A binder for this site on a PAS domain S-box protein from Nostocales faced a mixed chemical problem. Oily and aromatic side chains lay among polar and charged ones, so it had to cover the former without stripping the latter of water and leaving them unpaired.

Target sequence: MTHYIDEILNTAPCGFLSFTDDGTIVMVNATLLELLGQELDELWGKKIELILPIASRIFYQTHFFPLLKMHGKAEEIYFSLKSKQGNHIPVLVNGMRREKAGSFINECIFIPIHQRIQYEDEILKAKKVAEAATIAQKQADKALYCAKEQGRNQSVIFSY

Starting binder, an 83-residue miniprotein with three helices: MKKKKDEEEEEEEEEEEEEEEEKVFKKIRKRRRRLYSKLSSPSDFSKIFKKLFKKVKKILKEYGDKAEKYMMKYNYERIKRLL

This is the structural model for those sequences.
């Protein structure tokens, strides 16, 4: 069986694979192979779950594949891929389900996003710190209000 | 310490018989099967889809790495718009 792939697609600046509805990989470009540290014969004909860590594998089965099947596409979905060495590689995925010669094929492109995830993580941290500060301010205001209301009784318990 | 060691060996034996990843995966597959078995209309699909996402997110809080947790949060917002 030949594993032909167009040379432009094979060396495109994003990872590419296609798979059948039962999850069998039937096309993989060189960019994705290099990203994963894999050889073509190690992925072609294997299940797509092979390159997914457990969290992404669960999400694939419960949400990503059902979304492809029901809506025909899934755009800007964040995944982790697992390299041959076991490293998790965060990627942005665009998937499209297409009919081809009377059957369906699922095609995905993968864009590594390590730098983008790092920035979003720092933004989320700052947001959590701000939320915690807001909660602490509200709790302090509530305790101050309770102390003001019960200053005449002299038994105020500061609460969080 | 011989009694505590024997108990830990038995507990570790059970864990070795089941990989942590396989335990999490089995639990999710069971919940997925239960929820989707009740599918009877397109509106049920959207409801089940969102309910299952909340369950997966909760489990990944305990087992997923930090990047995977953030990716699941952003995925929820992206998919929510599609449904």
């Amino acid at each position: 069986m030949t594993h032909y792939i167009d040379e432009i697609l094979n060396t495109a600046p994003c990872g590419f694979l296609s798979f059948t509805d039962d999850g069998t990989i039937v096309m993989v470009n060189a960019t994705l192979l290099e990203l994963l540290g894999q050889e073509l014969d190690e992925l072609w004909g294997k299940k797509i779950e092979l390159i997914l860590p457990i969290a992404s594998r669960i999400f694939y089965q419960t949400h990503f594949f059902p979304l492809l099947k029901m809506h025909g596409k899934a755009e800007e979905i964040y995944f982790s891929l697992k390299s041959k060495q076991g490293n998790h590689i965060p990627v942005l995925v665009n998937g499209m389900r297409r009919e081809k010669a009377g059957s369906f094929i699922n095609e995905c492109i993968f864009i590594p996003i390590h730098q983008r995830i790092q920035y979003e993580d720092e933004i989320l941290k700052a947001k959590k710190v701000a939320e915690a500060a807001t909660i602490a301010q509200k709790q302090a205001d509530k305790a101050l209000y309770c102390a003001k209301e019960q200053g005449r009784n002299q038994s105020v318990i500061f609460s969080y | 310490m011989k009694k505590k060691k024997d108990e830990e060996e038995e507990e570790e034996e059970e864990e070795e018989e089941e990989e942590e990843e396989e335990k999490v995966f089995k639990k999710i597959r069971k919940r997925r099967r239960r929820l989707y078995s009740k599918l009877s209309s397109p509106s049920d699909f959207s409801k089940i889809f969102k309910k299952l996402f909340k369950k997966v997110k909760k489990i990944l809080k305990e087992y997923g790495d930090k990047a995977e947790k953030y990716m699941m949060k952003y995925n929820y917002e992206r998919i929510k718009r599609l449904l």

All structures and outcomes described here were predicted by computation, and none was measured. Each round mutated the baseline, meaning the best design so far, and was judged against it. Mutated positions belong to the binder, and the residues they touched belong to the target.

Round 1 made V56F/M71R. Val56, in helix 2, lay against Ile58 and Thr62, while Met71, in helix 3, touched Tyr78, Phe79, Ser80 and Pro90. When the pair was modeled, the complex was stabilized, and both mutations entered the baseline. Phe56 packed on Ile58 and Phe59, and Arg71 on Tyr78 and Glu120. A larger ring may have covered the hydrophobic patch better, and a positive charge may have suited the glutamate, but their contributions could not be separated.

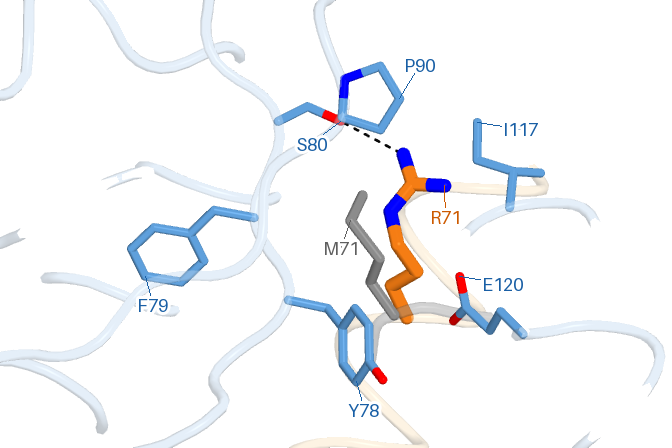
M71R near target Tyr78 and Glu120, with the old side chain gray, the new one orange and target residues blue. These views use one predicted model apiece and draw its polar contacts as dashes; the text goes by what most predictions agree on, which may be fewer bonds.

Round 2 tried F49H/Y63L in helix 2. Phe49 packed on His63 and made a backbone hydrogen bond to it, and Tyr63 touched Ile54. For predicted binding, the pair was severely detrimental. No reliable pose emerged, perhaps because both contacts depended on large rings.

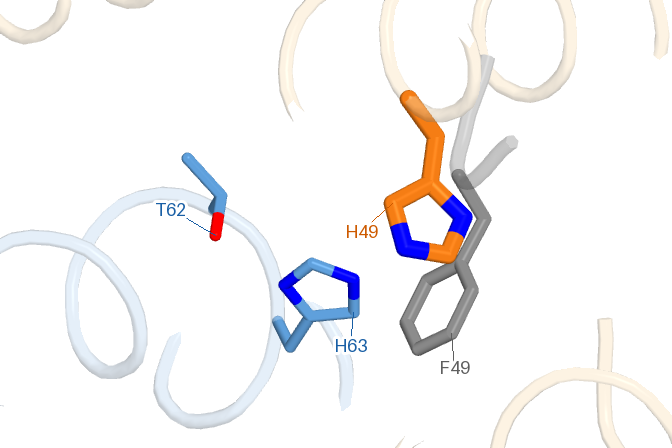
F49H beside target Thr62 and His63.

Round 3 introduced F25N/F56P. Phe25, in helix 1, rested on Ile54, Arg57 and Ile58, and Phe56 on Ile58 and Phe59. If these mutations were made, binding would probably be badly compromised. The binder could not be placed with confidence. Both rings covering Ile58 were gone, and proline tends to break helices.

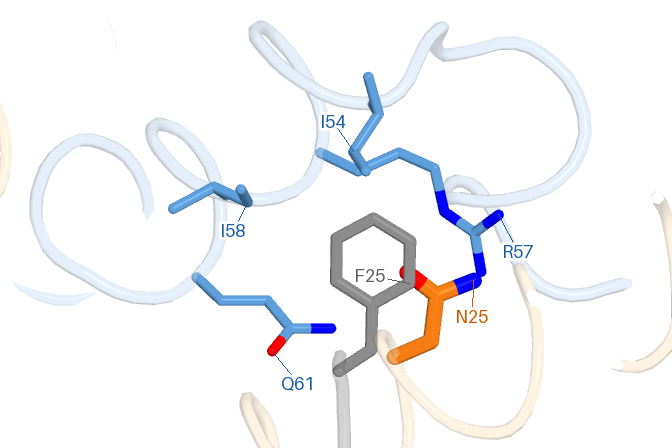
F25N, overlaid on the earlier pose, near target Ile54, Arg57 and Ile58.

Round 4 combined F25Y/Y63W, at two rings that both touched Ile54. Should the pair be adopted, the target would be expected to be held more weakly. Tyr25 hydrogen-bonded to Glu49 and Gln61, and Trp63 packed on Ile54 and Ile58, but the binder's Leu60 lost Ala55 and its Glu68 lost a hydrogen bond to His88. The bulky tryptophan may have shifted the fit.

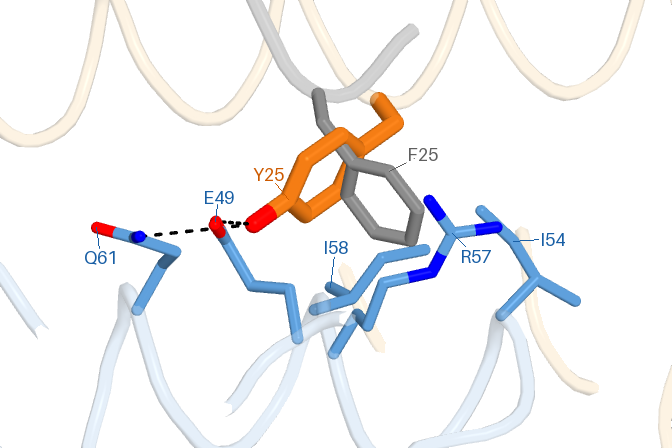
F25Y among target Glu49, Ile58 and Gln61.

Round 5 made F49K/F56Q, replacing the helix 2 rings on His63 and on Ile58 and Phe59. When this was modeled, the complex was greatly destabilized, with no dependable pose. Flexible polar side chains were presumably poor substitutes for flat hydrophobic faces.

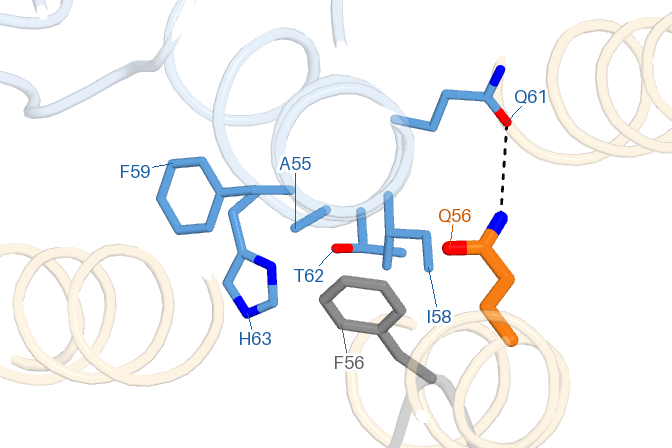
F56Q near target Ile58 and Phe59.

Round 6 tried E22D/R32M in helix 1. Glu22 only grazed Arg57, and Arg32 hydrogen-bonded to the backbone of Gln61. As far as modeled binding went, the pair was highly detrimental, and the binder found no clear placement. Aspartate has less reach than glutamate and favors helices less, while methionine could not supply arginine's hydrogen bond. Either might have mattered.

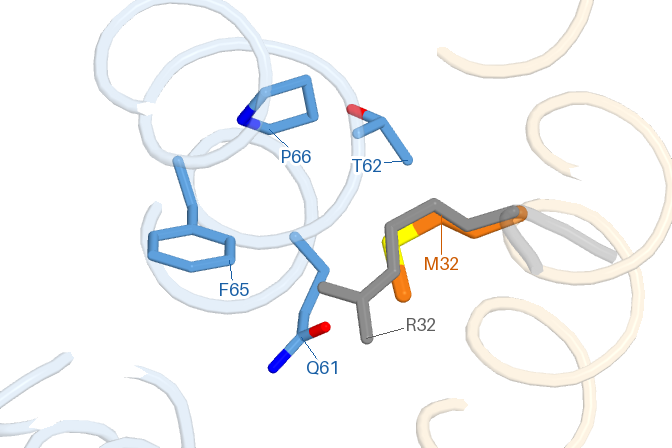
R32M beside target Gln61 and Thr62.

Round 7 paired E22W/I79L. Glu22 again lay at the edge of Arg57, while Ile79, in helix 3, packed on Phe59, Leu67 and Ile77. If both were made, binding would probably suffer greatly. No credible complex formed. Trading an acid for a bulky ring beside arginine was the more drastic change, and so the likelier cause.

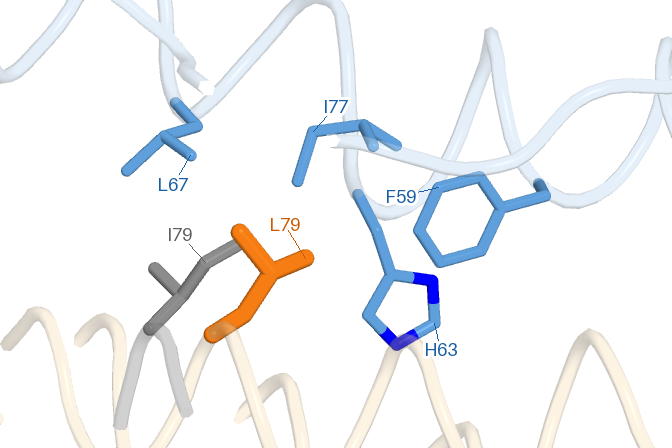
I79L near target Phe59, Leu67 and Ile77.

Round 8 introduced L39Q/R71K. Leu39, in a loop, touched Met70, and Arg71 touched Tyr78 and Glu120. Should these be adopted, the predicted hold on the target would be far weaker. The pose became uncertain, possibly because glutamine suited methionine poorly or because lysine lacked arginine's flat end for packing on tyrosine.

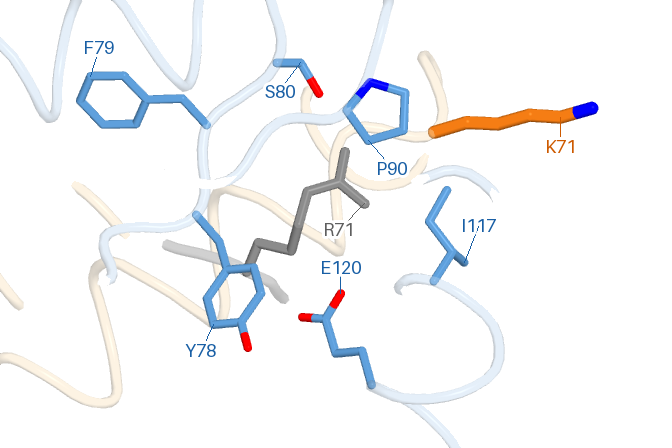
R71K, overlaid on the earlier pose, near target Tyr78 and Glu120.

Round 9 made F25Y/L52G. Phe25 covered Ile54, Arg57 and Ile58, and Leu52, in helix 2, met Thr62. When the pair was modeled, the complex was severely destabilized and had no trustworthy pose. Tyr25 had allowed a pose in round 4, so suspicion fell on glycine, which removes packing and loosens helices.

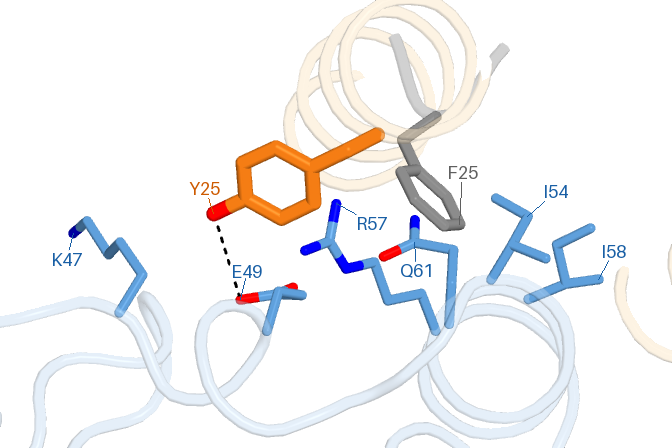
F25Y near target Glu49, Arg57 and Gln61.

Round 10 tried F25I/Y76F, changing the same helix 1 ring and a helix 3 tyrosine that brushed Phe59 and His63. For predicted binding, the pair was about neutral, and the baseline stayed. Ile25 kept Arg57 and Ile58 but lost Ile54, and Phe76 still brushed His63. A nonaromatic hydrophobic side chain apparently sufficed at position 25.

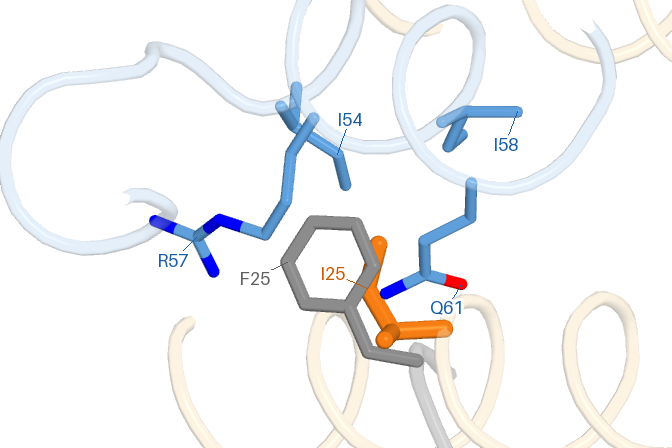
F25I beside target Arg57 and Ile58.

Round 11 combined F25Y/I79L. Phe25 sat on Ile54, Arg57 and Ile58, and Ile79 on Phe59, Leu67 and Ile77. If these were made, binding would probably be improved, and both joined the baseline. Tyr25 hydrogen-bonded to Glu49 and Gln61 while still packing on Arg57 and Ile58, and Leu79 kept isoleucine's partners. The hydroxyl plausibly satisfied polar groups bordering the oily patch, although leucine may also have helped. The earlier failures with these mutations now pointed toward their companions, Y63W, L52G and E22W.

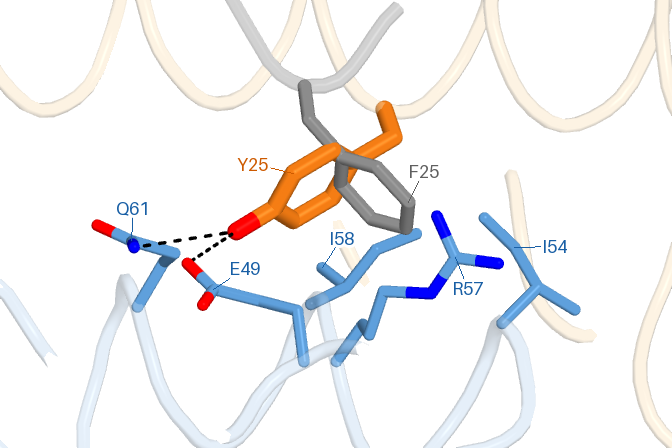
F25Y with target Glu49, Arg57, Ile58 and Gln61.

Round 12 introduced R32M/S40K. Arg32 now hydrogen-bonded to Gln61 and packed on it and Thr62, while Ser40, in a loop, had no lasting target contact. Should the pair be adopted, the target would be expected to be held more tightly, and this became the baseline. Met32 kept the packing, and Lys40 stayed clear of the target. The binder's Arg29 gained a salt bridge to Glu49, and its Tyr36 exchanged a hydrogen bond to the Thr62 backbone for one to the Gln61 backbone. Methionine may have let these neighbors settle, which cast suspicion on E22D in round 6, though the baseline had since changed.

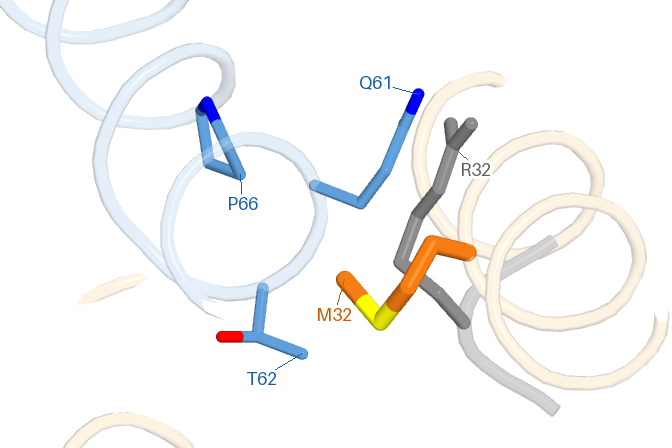
R32M against target Gln61 and Thr62.

Round 13 made R29K/N75S. Arg29, in helix 1, paired with Glu49 and packed on Gln61. Asn75, in helix 3, touched Phe59 and Tyr78 and hydrogen-bonded to the latter's backbone. When this was modeled, the complex was strongly destabilized. The salt bridge and backbone bond survived, but Lys29 lost Gln61, and Ser75 packed on Ile77 instead of Tyr78. Binder contacts with Met70 and His71 also vanished, suggesting that keeping the polar bonds was not enough without the surrounding packing.

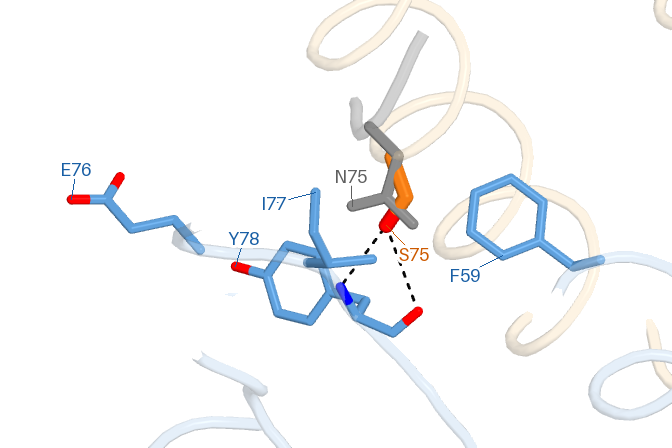
N75S near target Phe59, Ile77 and Tyr78.

Round 14 tried K26A/I28V in helix 1. Lys26 had no persistent partner, and Ile28 touched Ile58. As far as computed binding went, the pair was roughly neutral and was not kept. Val28 still reached Ile58 and Ala26 made no steady contact, which probably explained the tolerance.

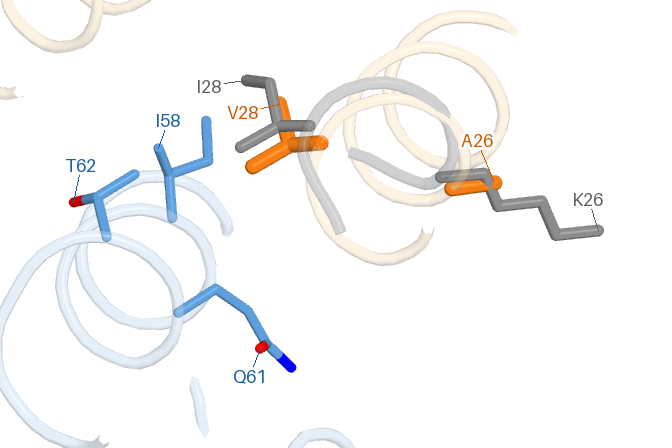
K26A/I28V near target Ile58, Gln61 and Thr62.

Round 15 paired F45Y/A67L. Phe45, in helix 2, nestled among His63, Pro66, Leu67 and Met70, while Ala67, in helix 3, made no regular target contact. If both were made, binding would probably be heavily compromised. Tyr45 hydrogen-bonded to the Thr62 backbone but lost Met70, and the binder's Leu67 found no partner. The hydroxyl may have pulled the ring out of a largely nonpolar seat, though an indirect effect of leucine remained possible.

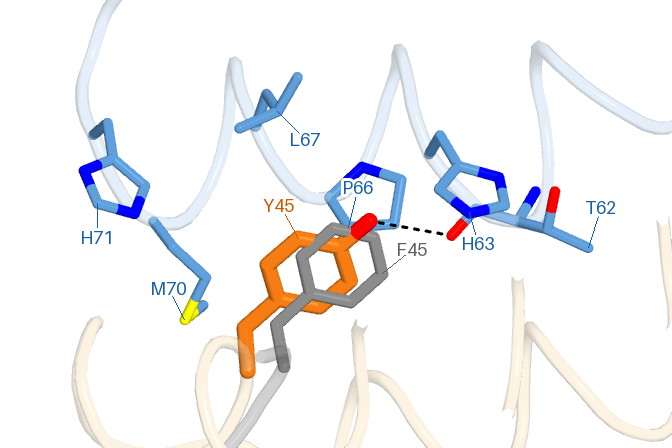
F45Y among target Thr62, Pro66, Leu67 and Met70.

Round 16 introduced I28V/M72G. Ile28 touched Ile58, and Met72, in helix 3, lay on Phe59. Should these be adopted, the modeled grip would be far weaker, and no convincing pose remained. Since I28V had been tolerated on this baseline, glycine was the probable cause, uncovering Phe59 and weakening the helix.

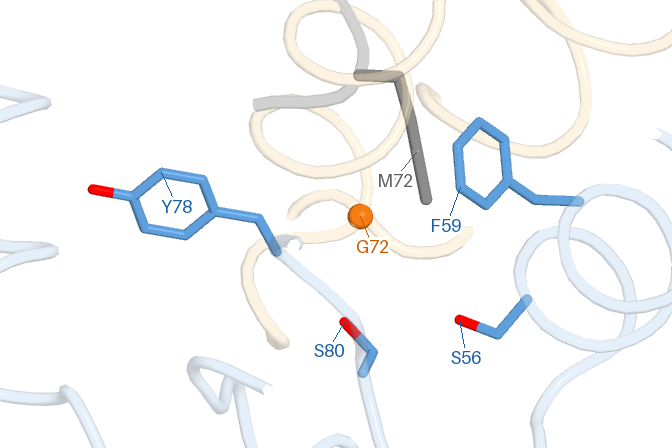
M72G, overlaid on the earlier pose, near target Phe59.

Round 17 made M32F/R78K. Met32 packed on Gln61 and Thr62, and Arg78, in helix 3, hydrogen-bonded to the backbones of Glu75 and Glu76. When the pair was modeled, the complex was sharply destabilized. Phe32 kept only Thr62, Lys78 traded the backbone bonds for a salt bridge with Glu76, and the binder's Tyr36 lost its bond to Gln61. A rigid ring may have crowded Tyr36, and lysine probably could not replace arginine's branched array of hydrogen-bond donors.

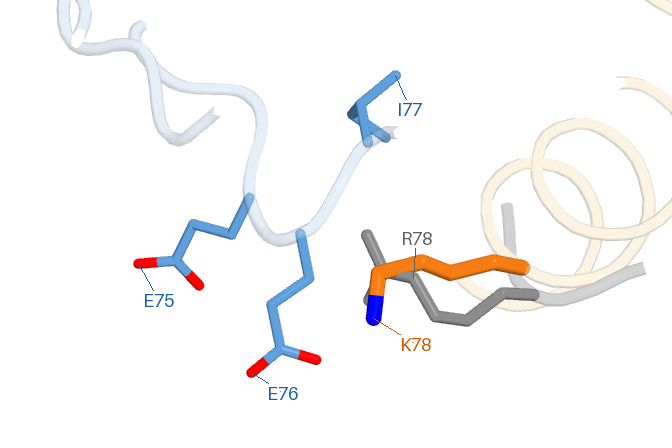
R78K beside target Glu75 and Glu76.

Round 18 tried E22R/R71A. Glu22 by now formed a salt bridge with Arg57, and Arg71 packed on Tyr78. For predicted binding, the pair was very detrimental. Arg22 had no stable contact, as expected of two facing positive charges. Ala71 still touched Tyr78 but offered less surface, so both may have contributed.

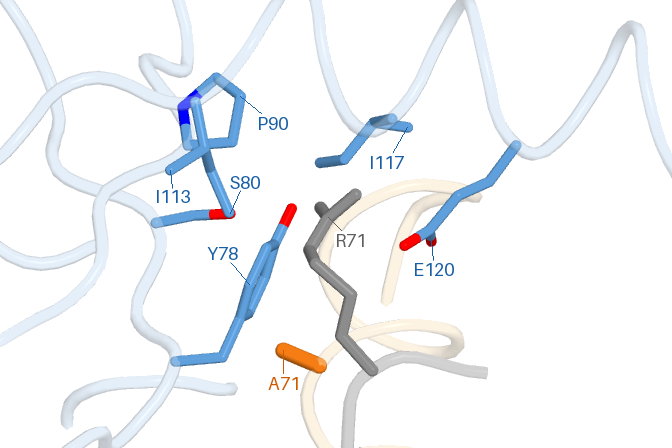
R71A near target Tyr78 and Glu120.

The best design was therefore that of round 12, carrying F25Y/R32M/S40K/V56F/M71R/I79L. Its interface was modeled with confidence, and its predicted binding was far better than at the start.

Best design: MKKKKDEEEEEEEEEEEEEEEEKVYKKIRKRMRRLYSKLKSPSDFSKIFKKLFKKFKKILKEYGDKAEKYRMKYNYERLKRLL

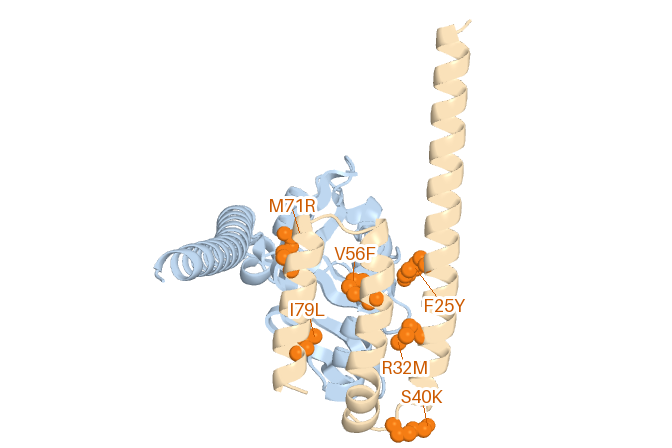
The whole final complex, with the target pale blue, the binder pale orange and side chains changed from the start as orange spheres.

The predictions favored broad hydrophobic cover of the target's helical face: binder Phe56 over Ile58 and Phe59, Met72 on Phe59, Phe49 on His63, Phe45 against Pro66, Leu67 and Met70, and Leu79 against Leu67 and Ile77. At the polar border, they favored binder Tyr25 bonding to Glu49 and Gln61, Arg29 pairing with Glu49, Glu22 pairing with Arg57, and flexible Met32 beside Gln61. Along the target's strand from Glu75 to Tyr78, they favored binder Asn75 and Arg78 bonding to the backbone, with Arg71 on Tyr78.

The predictions disfavored glycine or proline in the contacting helices, polar replacements for the central rings, lysine in place of interface arginines, extra bulk at binder positions 32 and 63, and loss of Glu22. Because mutations always came in pairs, these preferences remained inferences, and a mutation that failed with one partner sometimes fared well with another.